Side-chain replacements in a minibinder against 3-methyl-2-oxobutanoate hydroxymethyltransferase

The starting design is an 87-residue minibinder that lays its second helix across a largely nonpolar patch on 3-methyl-2-oxobutanoate hydroxymethyltransferase from Actinomycetota. All structures and effects described here come from computation and scoring of the interface, not from experiment.

Target sequence: MPVWSGPGTAAHASSAAELRYRMNYPLAPSRGVRVVALDSGAEAVVRQVSKSGWNKARFYVAETNLNTQGIQGAPVEVVLHGFDGAVASLNDELEDVDSTIMVATSDFGSEAAATIGAACSVRGIMTAGLVLGEDTENTVSALRPYAQVLLVPADDADLEAILTAMRAK

Starting design: SERERGELHLEAYKDALEELEEPIEELPEVEEDEEAEEEVLRRINFLLLQMQMIAAYFERQLEKGIPLSPEERRFYEKIKAALERFQ

Predicted starting complex, target first:
Amino acid sequence: MPVWSGPGTAAHASSAAELRYRMNYPLAPSRGVRVVALDSGAEAVVRQVSKSGWNKARFYVAETNLNTQGIQGAPVEVVLHGFDGAVASLNDELEDVDSTIMVATSDFGSEAAATIGAACSVRGIMTAGLVLGEDTENTVSALRPYAQVLLVPADDADLEAILTAMRAK
Amino acid sequence: SERERGELHLEAYKDALEELEEPIEELPEVEEDEEAEEEVLRRINFLLLQMQMIAAYFERQLEKGIPLSPEERRFYEKIKAALERFQ
Repeated sequence: MPVWSGPGTAAHASSAAELRYRMNYPLAPSRGVRVVALDSGAEAVVRQVSKSGWNKARFYVAETNLNTQGIQGAPVEVVLHGFDGAVASLNDELEDVDSTIMVATSDFGSEAAATIGAACSVRGIMTAGLVLGEDTENTVSALRPYAQVLLVPADDADLEAILTAMRAK
Repeated sequence: SERERGELHLEAYKDALEELEEPIEELPEVEEDEEAEEEVLRRINFLLLQMQMIAAYFERQLEKGIPLSPEERRFYEKIKAALERFQ
């Protein structure tokens, strides 16, 4: 029981207690995490992990929609596909979220990695990359400017361990 | 090798621990400004999430029987201590 009761003591102790309470707030995630598979090999890993039931995580496969009708250098658009067939907008899913984890096994999704990474960066969203495959140099390069955590190589159990550590169940 | 990649991650993560001090010290200065306070709390949350992921990675190395170097072990213990302060 705090013994301070004076105005200055109460204000200092109240501020210290309030600060301590607010410091514990970030460890009780309330906004969740988005897990995005960048290629078909990553889709298999992400799909398997998603079966464990995660109340604070949503799982997607990124589809890059390059305008291939002769427009070189056009902006890459990313559409998110859920395993139940849902289609989601990247911008909508990045509203009110704590972090994004991108999973890759190849270079096939390197453009999606850059697009998602940039979108997270401008929104201040914590971004991680898990790279499991070989011949992934372009994907690693695309993730490096944006990922605060970049595991190369990652293994297929690292995703579940990270989600558990983040309390996404 | 994984140790070399771990050392690269460790260098980036050392900055995260040092970066946590500024927003903690700033928090009392902004507590009456709801928007500024939320921004500082988001920065703290950002860094703590990063530390949770790093801790999970080190714990995975130990589970696989891969020992941490003395520097990695010291850093891991600091991350654990920081996370425990914010439970």

On helix 2 of the binder, M53 sits among target I101, M126, A128, V149, I162 and M166, with binder F46, L49, Q50, A56 and Y57 covering the surrounding surface. Further along this helix, R60 forms salt bridges with target D155 and D158, and K64 with D155. Binder R5, H9 and Y13 follow the target segment from V149 to P153, while binder L48, F86 and Q87 meet target L27. Each trial is made on, and compared with, the best design so far, called the parent.

In trial 1, L48->D/R60->Q greatly reduces predicted binding. On helix 2, D48 trades the leucine's contact with target P26 for a salt bridge to target R22. Q60 still reaches target A161, but as a neutral residue it loses the salt bridges to D155 and D158. The binder moves, and its Q50 loses a hydrogen bond to the target Q148 backbone. The new ion pairs, including one from binder K64 to target D158, apparently cannot cover these losses.

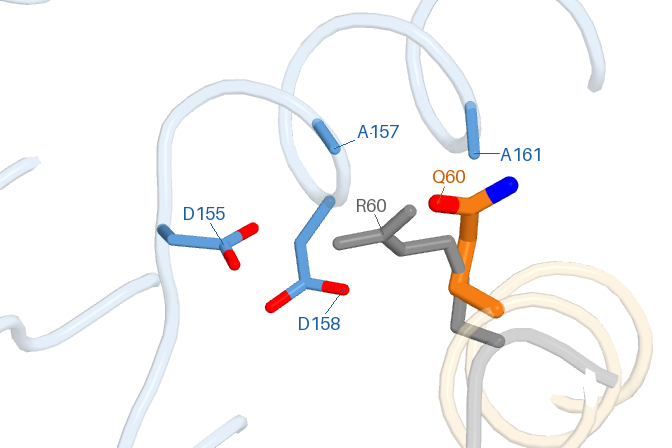
R60->Q beside target D155, A157, D158 and A161, with the old side chain in gray, the new one in orange and target residues in blue. In every panel, a dashed line is a polar contact in that particular model; the text follows the consensus of the predictions, so the two can differ.

Trial 2, E37->R/R60->L, leaves predicted binding essentially unchanged. Reversing the charge at binder position 37 removes a salt bridge to target R22. L60 also gives up its salt bridges, but lies against target D158, A161 and I162. As the binder repositions, its E7 gains a salt bridge to target R144 and a backbone hydrogen bond with L150. These contacts and the leucine's nonpolar fit may offset the lost ion pairs.

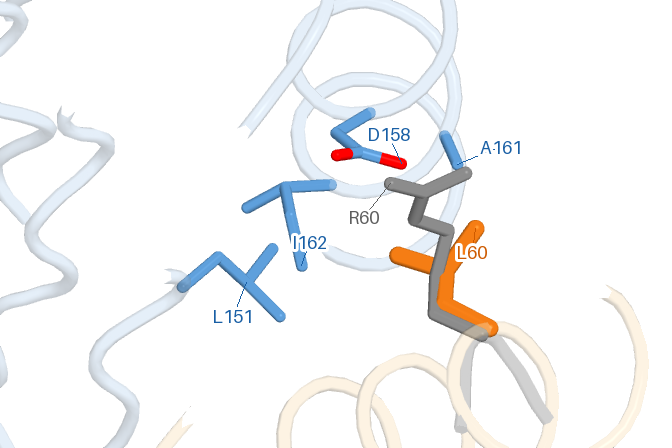
R60->L with target L151, D158, A161 and I162, the old binder superimposed on the new pose.

In trial 3, E37->Q/R60->Y comes out far behind in the prediction. Q37 loses the bridge to target R22 and only grazes Y25. Y60 keeps contact with target A157 and A161 but offers no charge to the aspartates. Similar salt bridges are thus lost as in trial 2, but here binder E7 gains nothing, which may account for the difference.

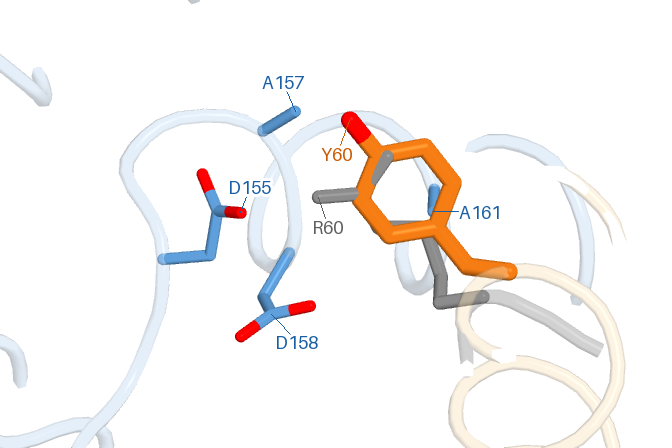
R60->Y with target D155, A157, D158 and A161.

Trial 4, N45->Q/Q87->R, is level with the parent by the score. The longer amide on helix 2 makes firmer contact with target P26, while arginine at the binder's C terminus loosens the contact with target L27. These peripheral changes may cancel or simply matter little, and neither is kept.

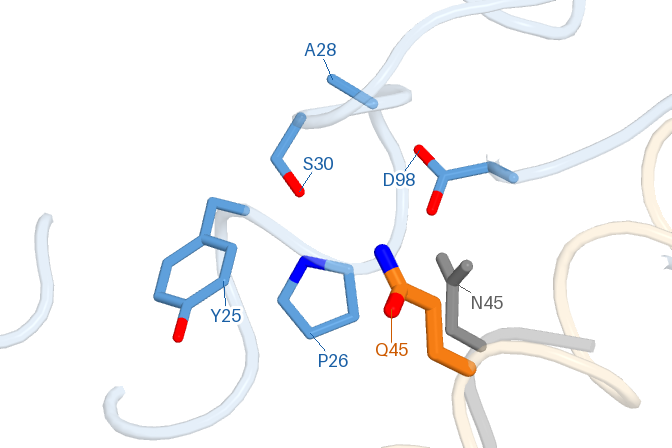
N45->Q with target Y25, P26, A28, S30 and D98.

With L49->I/A56->L in trial 5, predicted affinity is much lower. I49 leaves target D98 for M126, A165 and M166, and L56 meets target A161 where alanine met I162. The binder is displaced, with F46 losing target G124 and I125, and M53 losing I101. A branch close to the backbone at 49 or added bulk at 56 may keep the helix from seating well, although both replacements are hydrophobic.

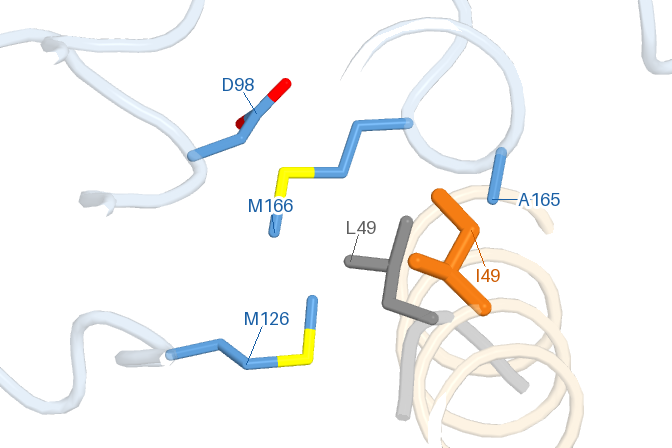
L49->I with target D98, M126, A165 and M166.

Trial 6, Y13->F/F86->W, is inferior by the score. On helix 1, F13 lacks the hydroxyl and contacts target Q148 instead of V149. On helix 3, the larger W86 moves from target L27 to R22 and M23, and binder L48 also loses L27. Giving up nonpolar partners for more polar surroundings is a plausible cost.

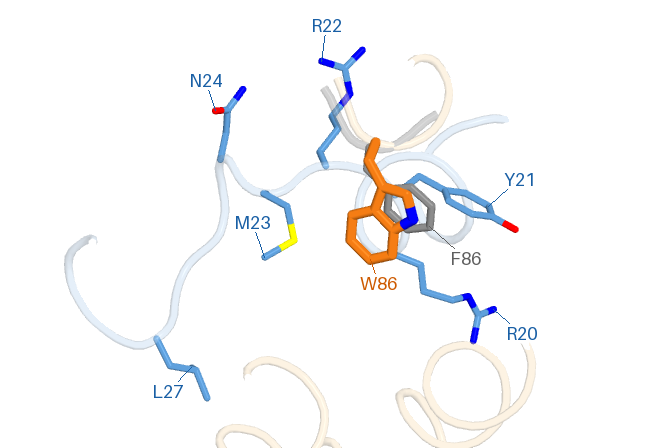
F86->W with target R20, Y21, R22, M23, N24 and L27.

In trial 7, H9->N/Q52->R improves predicted binding. Binder Q52 only brushes the target, whereas R52 hydrogen-bonds to the backbone of target T164 and A165 and lies against A165 and R167. Arginine's reach and hydrogen-bond donors suit the carbonyls typically exposed at the end of a helix. In the binder's N-terminal loop, N9 gives up the histidine's contacts with target L150 and L151, but in the adjusted pose binder E7 takes over the L150 backbone and pairs with target R144. Either replacement could contribute, and both pass into the new parent.

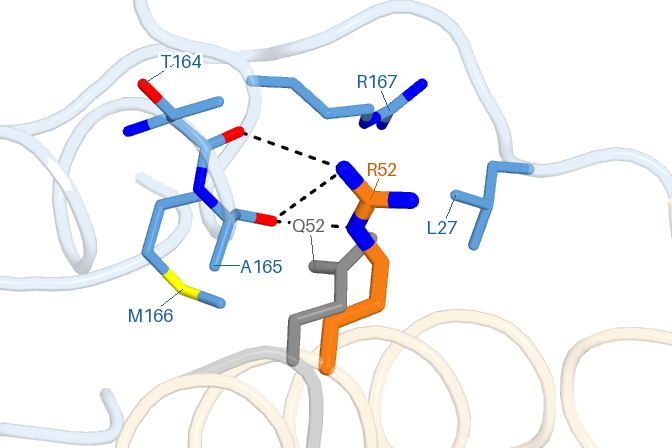
Q52->R with target L27, T164, A165, M166 and R167.

Trial 8, G6->I/Y57->R, is far inferior by the score, and the binder can no longer be placed reliably on the target. In the parent, loop residue G6 lies just beside target L150 and V152, and Y57 covers target V149 and L151. Isoleucine may crowd the loop, and arginine would bring charge onto a nonpolar strand, but without a dependable structure both explanations are conjecture.

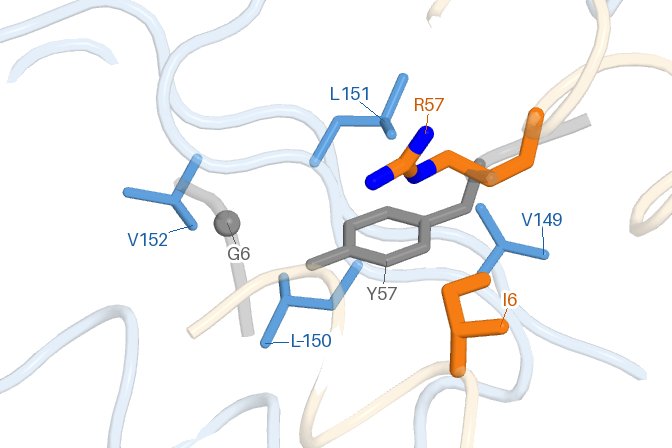
Y57->R and G6->I with target V149, L150, L151 and V152.

For L8->I/L41->Q in trial 9, predicted affinity is about the same. I8, like the leucine, only skims target Q148 and V149. Q41 on helix 2 gains a contact with target N24, and binder L20, E22 and I24 now meet target S14 to A16. These additions at the margin bring no evident benefit, and the parent is retained.

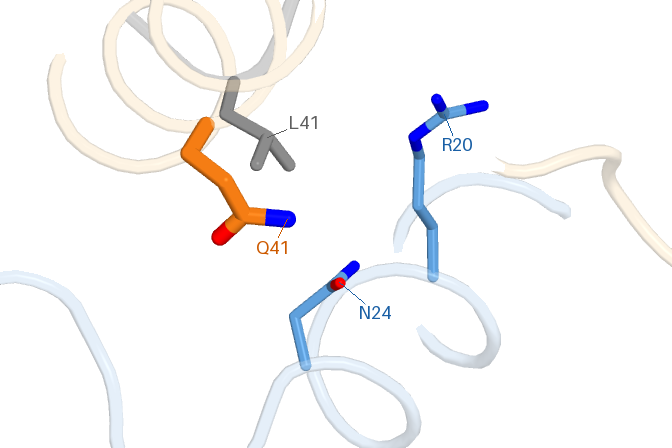
L41->Q with target R20 and N24.

Trial 10, S1->A/Y57->F, comes out behind in the prediction. Binder position 1 stays clear of the target, and F57 covers target V149 and L151 as tyrosine does. The binder nevertheless shifts: its M53 loses target I162 and its Y13 loses a hydrogen bond to the Q148 backbone, while new contacts form elsewhere. The tyrosine hydroxyl may help set the orientation, though the contacts at 57 do not themselves explain the decline.

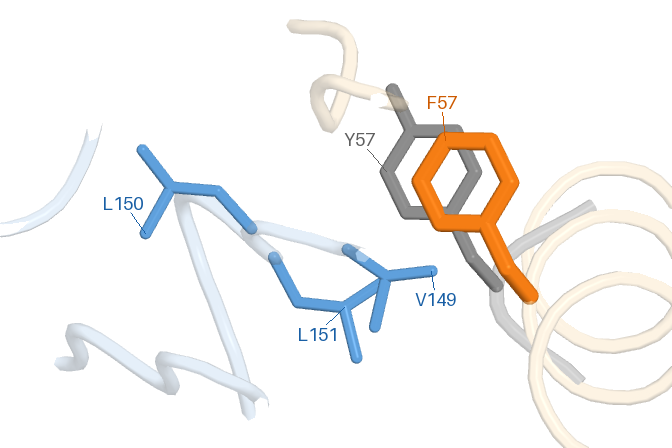
Y57->F with target V149, L150 and L151.

In trial 11, Q50->M/Y57->W lowers predicted affinity sharply. M50 contacts target M126 as glutamine does, and W57 keeps target V149 and L151 while adding a hydrogen bond to the L150 backbone. The contacts give no reason for so large a drop. The binder does move, so the bulkier ring or the loss of the amide at 50 may disturb the fit.

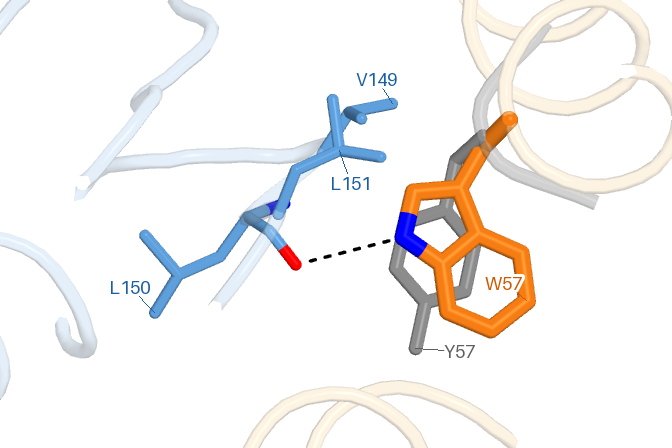
Y57->W with target V149, L150 and L151.

Predicted binding is reduced in trial 12, E25->I/R52->Q. Binder loop position 25 loses only a faint contact with target R20. Q52 hydrogen-bonds to the target A165 backbone but does not reach T164 or R167. This partial reversal of trial 7 supports a role for arginine at 52, although the accompanying replacement prevents a firm assignment.

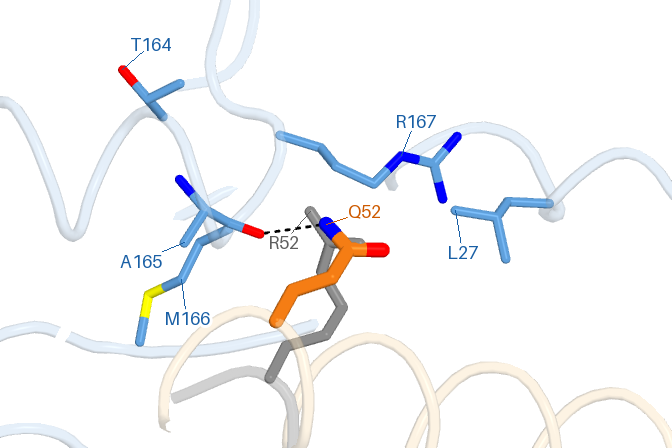
R52->Q with target L27, T164, A165, M166 and R167.

Trial 13, Q50->N/F86->A, gives a lower predicted affinity. The shorter N50 still meets target M126, and position 86 is only marginally in contact before and after. The binder settles differently, with N9 gaining a backbone hydrogen bond to target Q148 but M53 losing target T127 and A128. Poorer seating of the methionine may be the cost, and removing the ring at 86 could also loosen the binder's own fold.

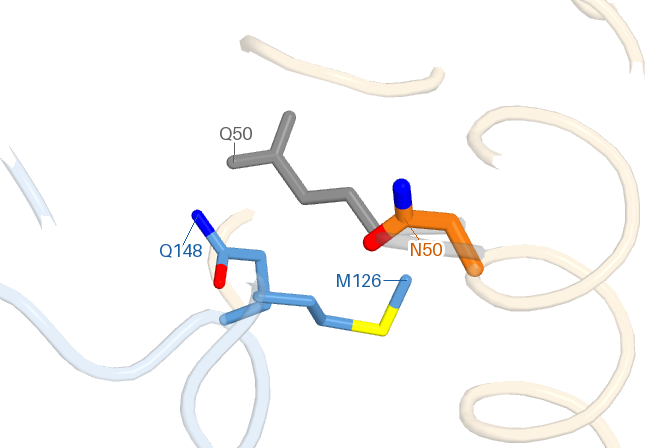
Q50->N with target M126 and Q148.

In trial 14, E4->K/R42->E comes out ahead in the prediction. K4, in the N-terminal loop, touches target P153 more lightly than the glutamate does, and position 42 on helix 2 has no lasting contact in either form. Binder L49 gains target R167, while binder Y13 loses its hydrogen bond to Q148. Direct contacts do not explain the gain. Longer-range electrostatics might, since K4 is near the segment leading to target D155, and R42 lies near target R31 in the starting design. Both replacements are carried forward.

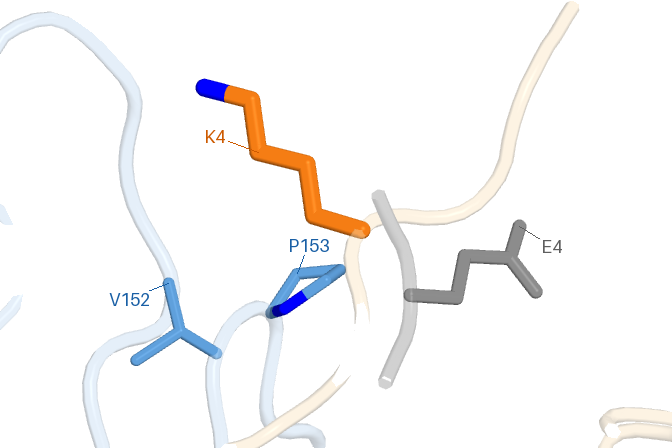
E4->K with target V152 and P153.

Trial 15, N45->Q/Y57->V, is inferior to this parent by the score. Position 45 remains at the fringe, near target A28. The small V57 keeps target L151 but no longer spans V149, and as the binder moves, its M53 loses target T127 and its K64 loses a hydrogen bond to the P153 backbone. Because N45->Q is tolerated in trial 4, the valine is the likelier cause.

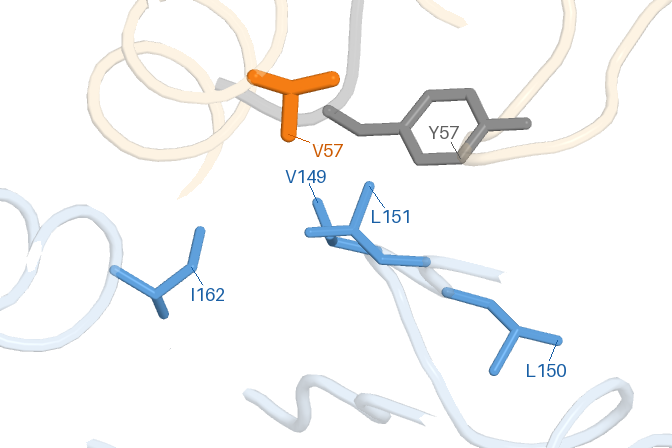
Y57->V with target V149, L150, L151 and I162.

The best design overall is that of trial 14, which carries E4->K/H9->N/R42->E/Q52->R. It is superior to the starting design by the score, and its interface is predicted with confidence.

Final design: SERKRGELNLEAYKDALEELEEPIEELPEVEEDEEAEEEVLERINFLLLQMRMIAAYFERQLEKGIPLSPEERRFYEKIKAALERFQ

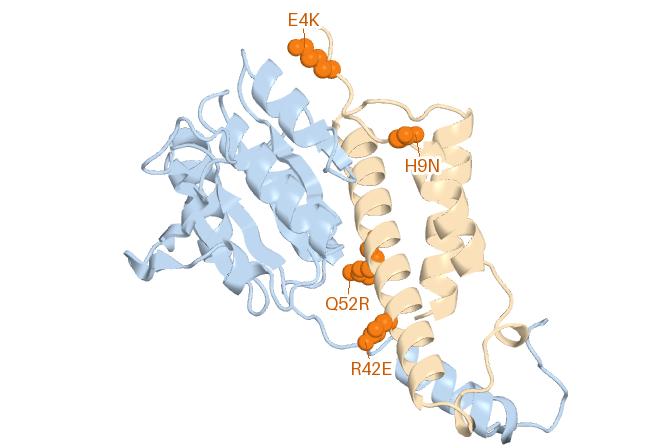
The final complex, with the target in pale blue, the binder in pale orange and side chains that differ from the start as orange spheres.

For this target, the predictions favor a helix that seats a flexible hydrophobic side chain, M53, among target M126, T127, A128, V149, I162 and M166. Binder F46, L49 and Q50 surround target M126, and Y57 spans target V149 and L151. Tyrosine is preferred at 57, as every design with a charged, smaller, larger or hydroxyl-free residue there falls behind, though always alongside a second replacement.

Around this center, the predictions favor polar groups matched to particular partners: binder R52 for the backbone of target T164 and A165, binder R60 and K64 for target D155 and D158, and binder E7 for target R144 and the L150 backbone. Lysine at 4 and glutamate at 42 are favored as a pair, for uncertain reasons. The changes to avoid, each inferred from paired replacements, are glutamine or tyrosine at 60, added bulk at 6 or 56, isoleucine at 49, and methionine or asparagine at 50. Extra contacts at the rim bring little predicted benefit, and keeping the central helix seated appears to matter more.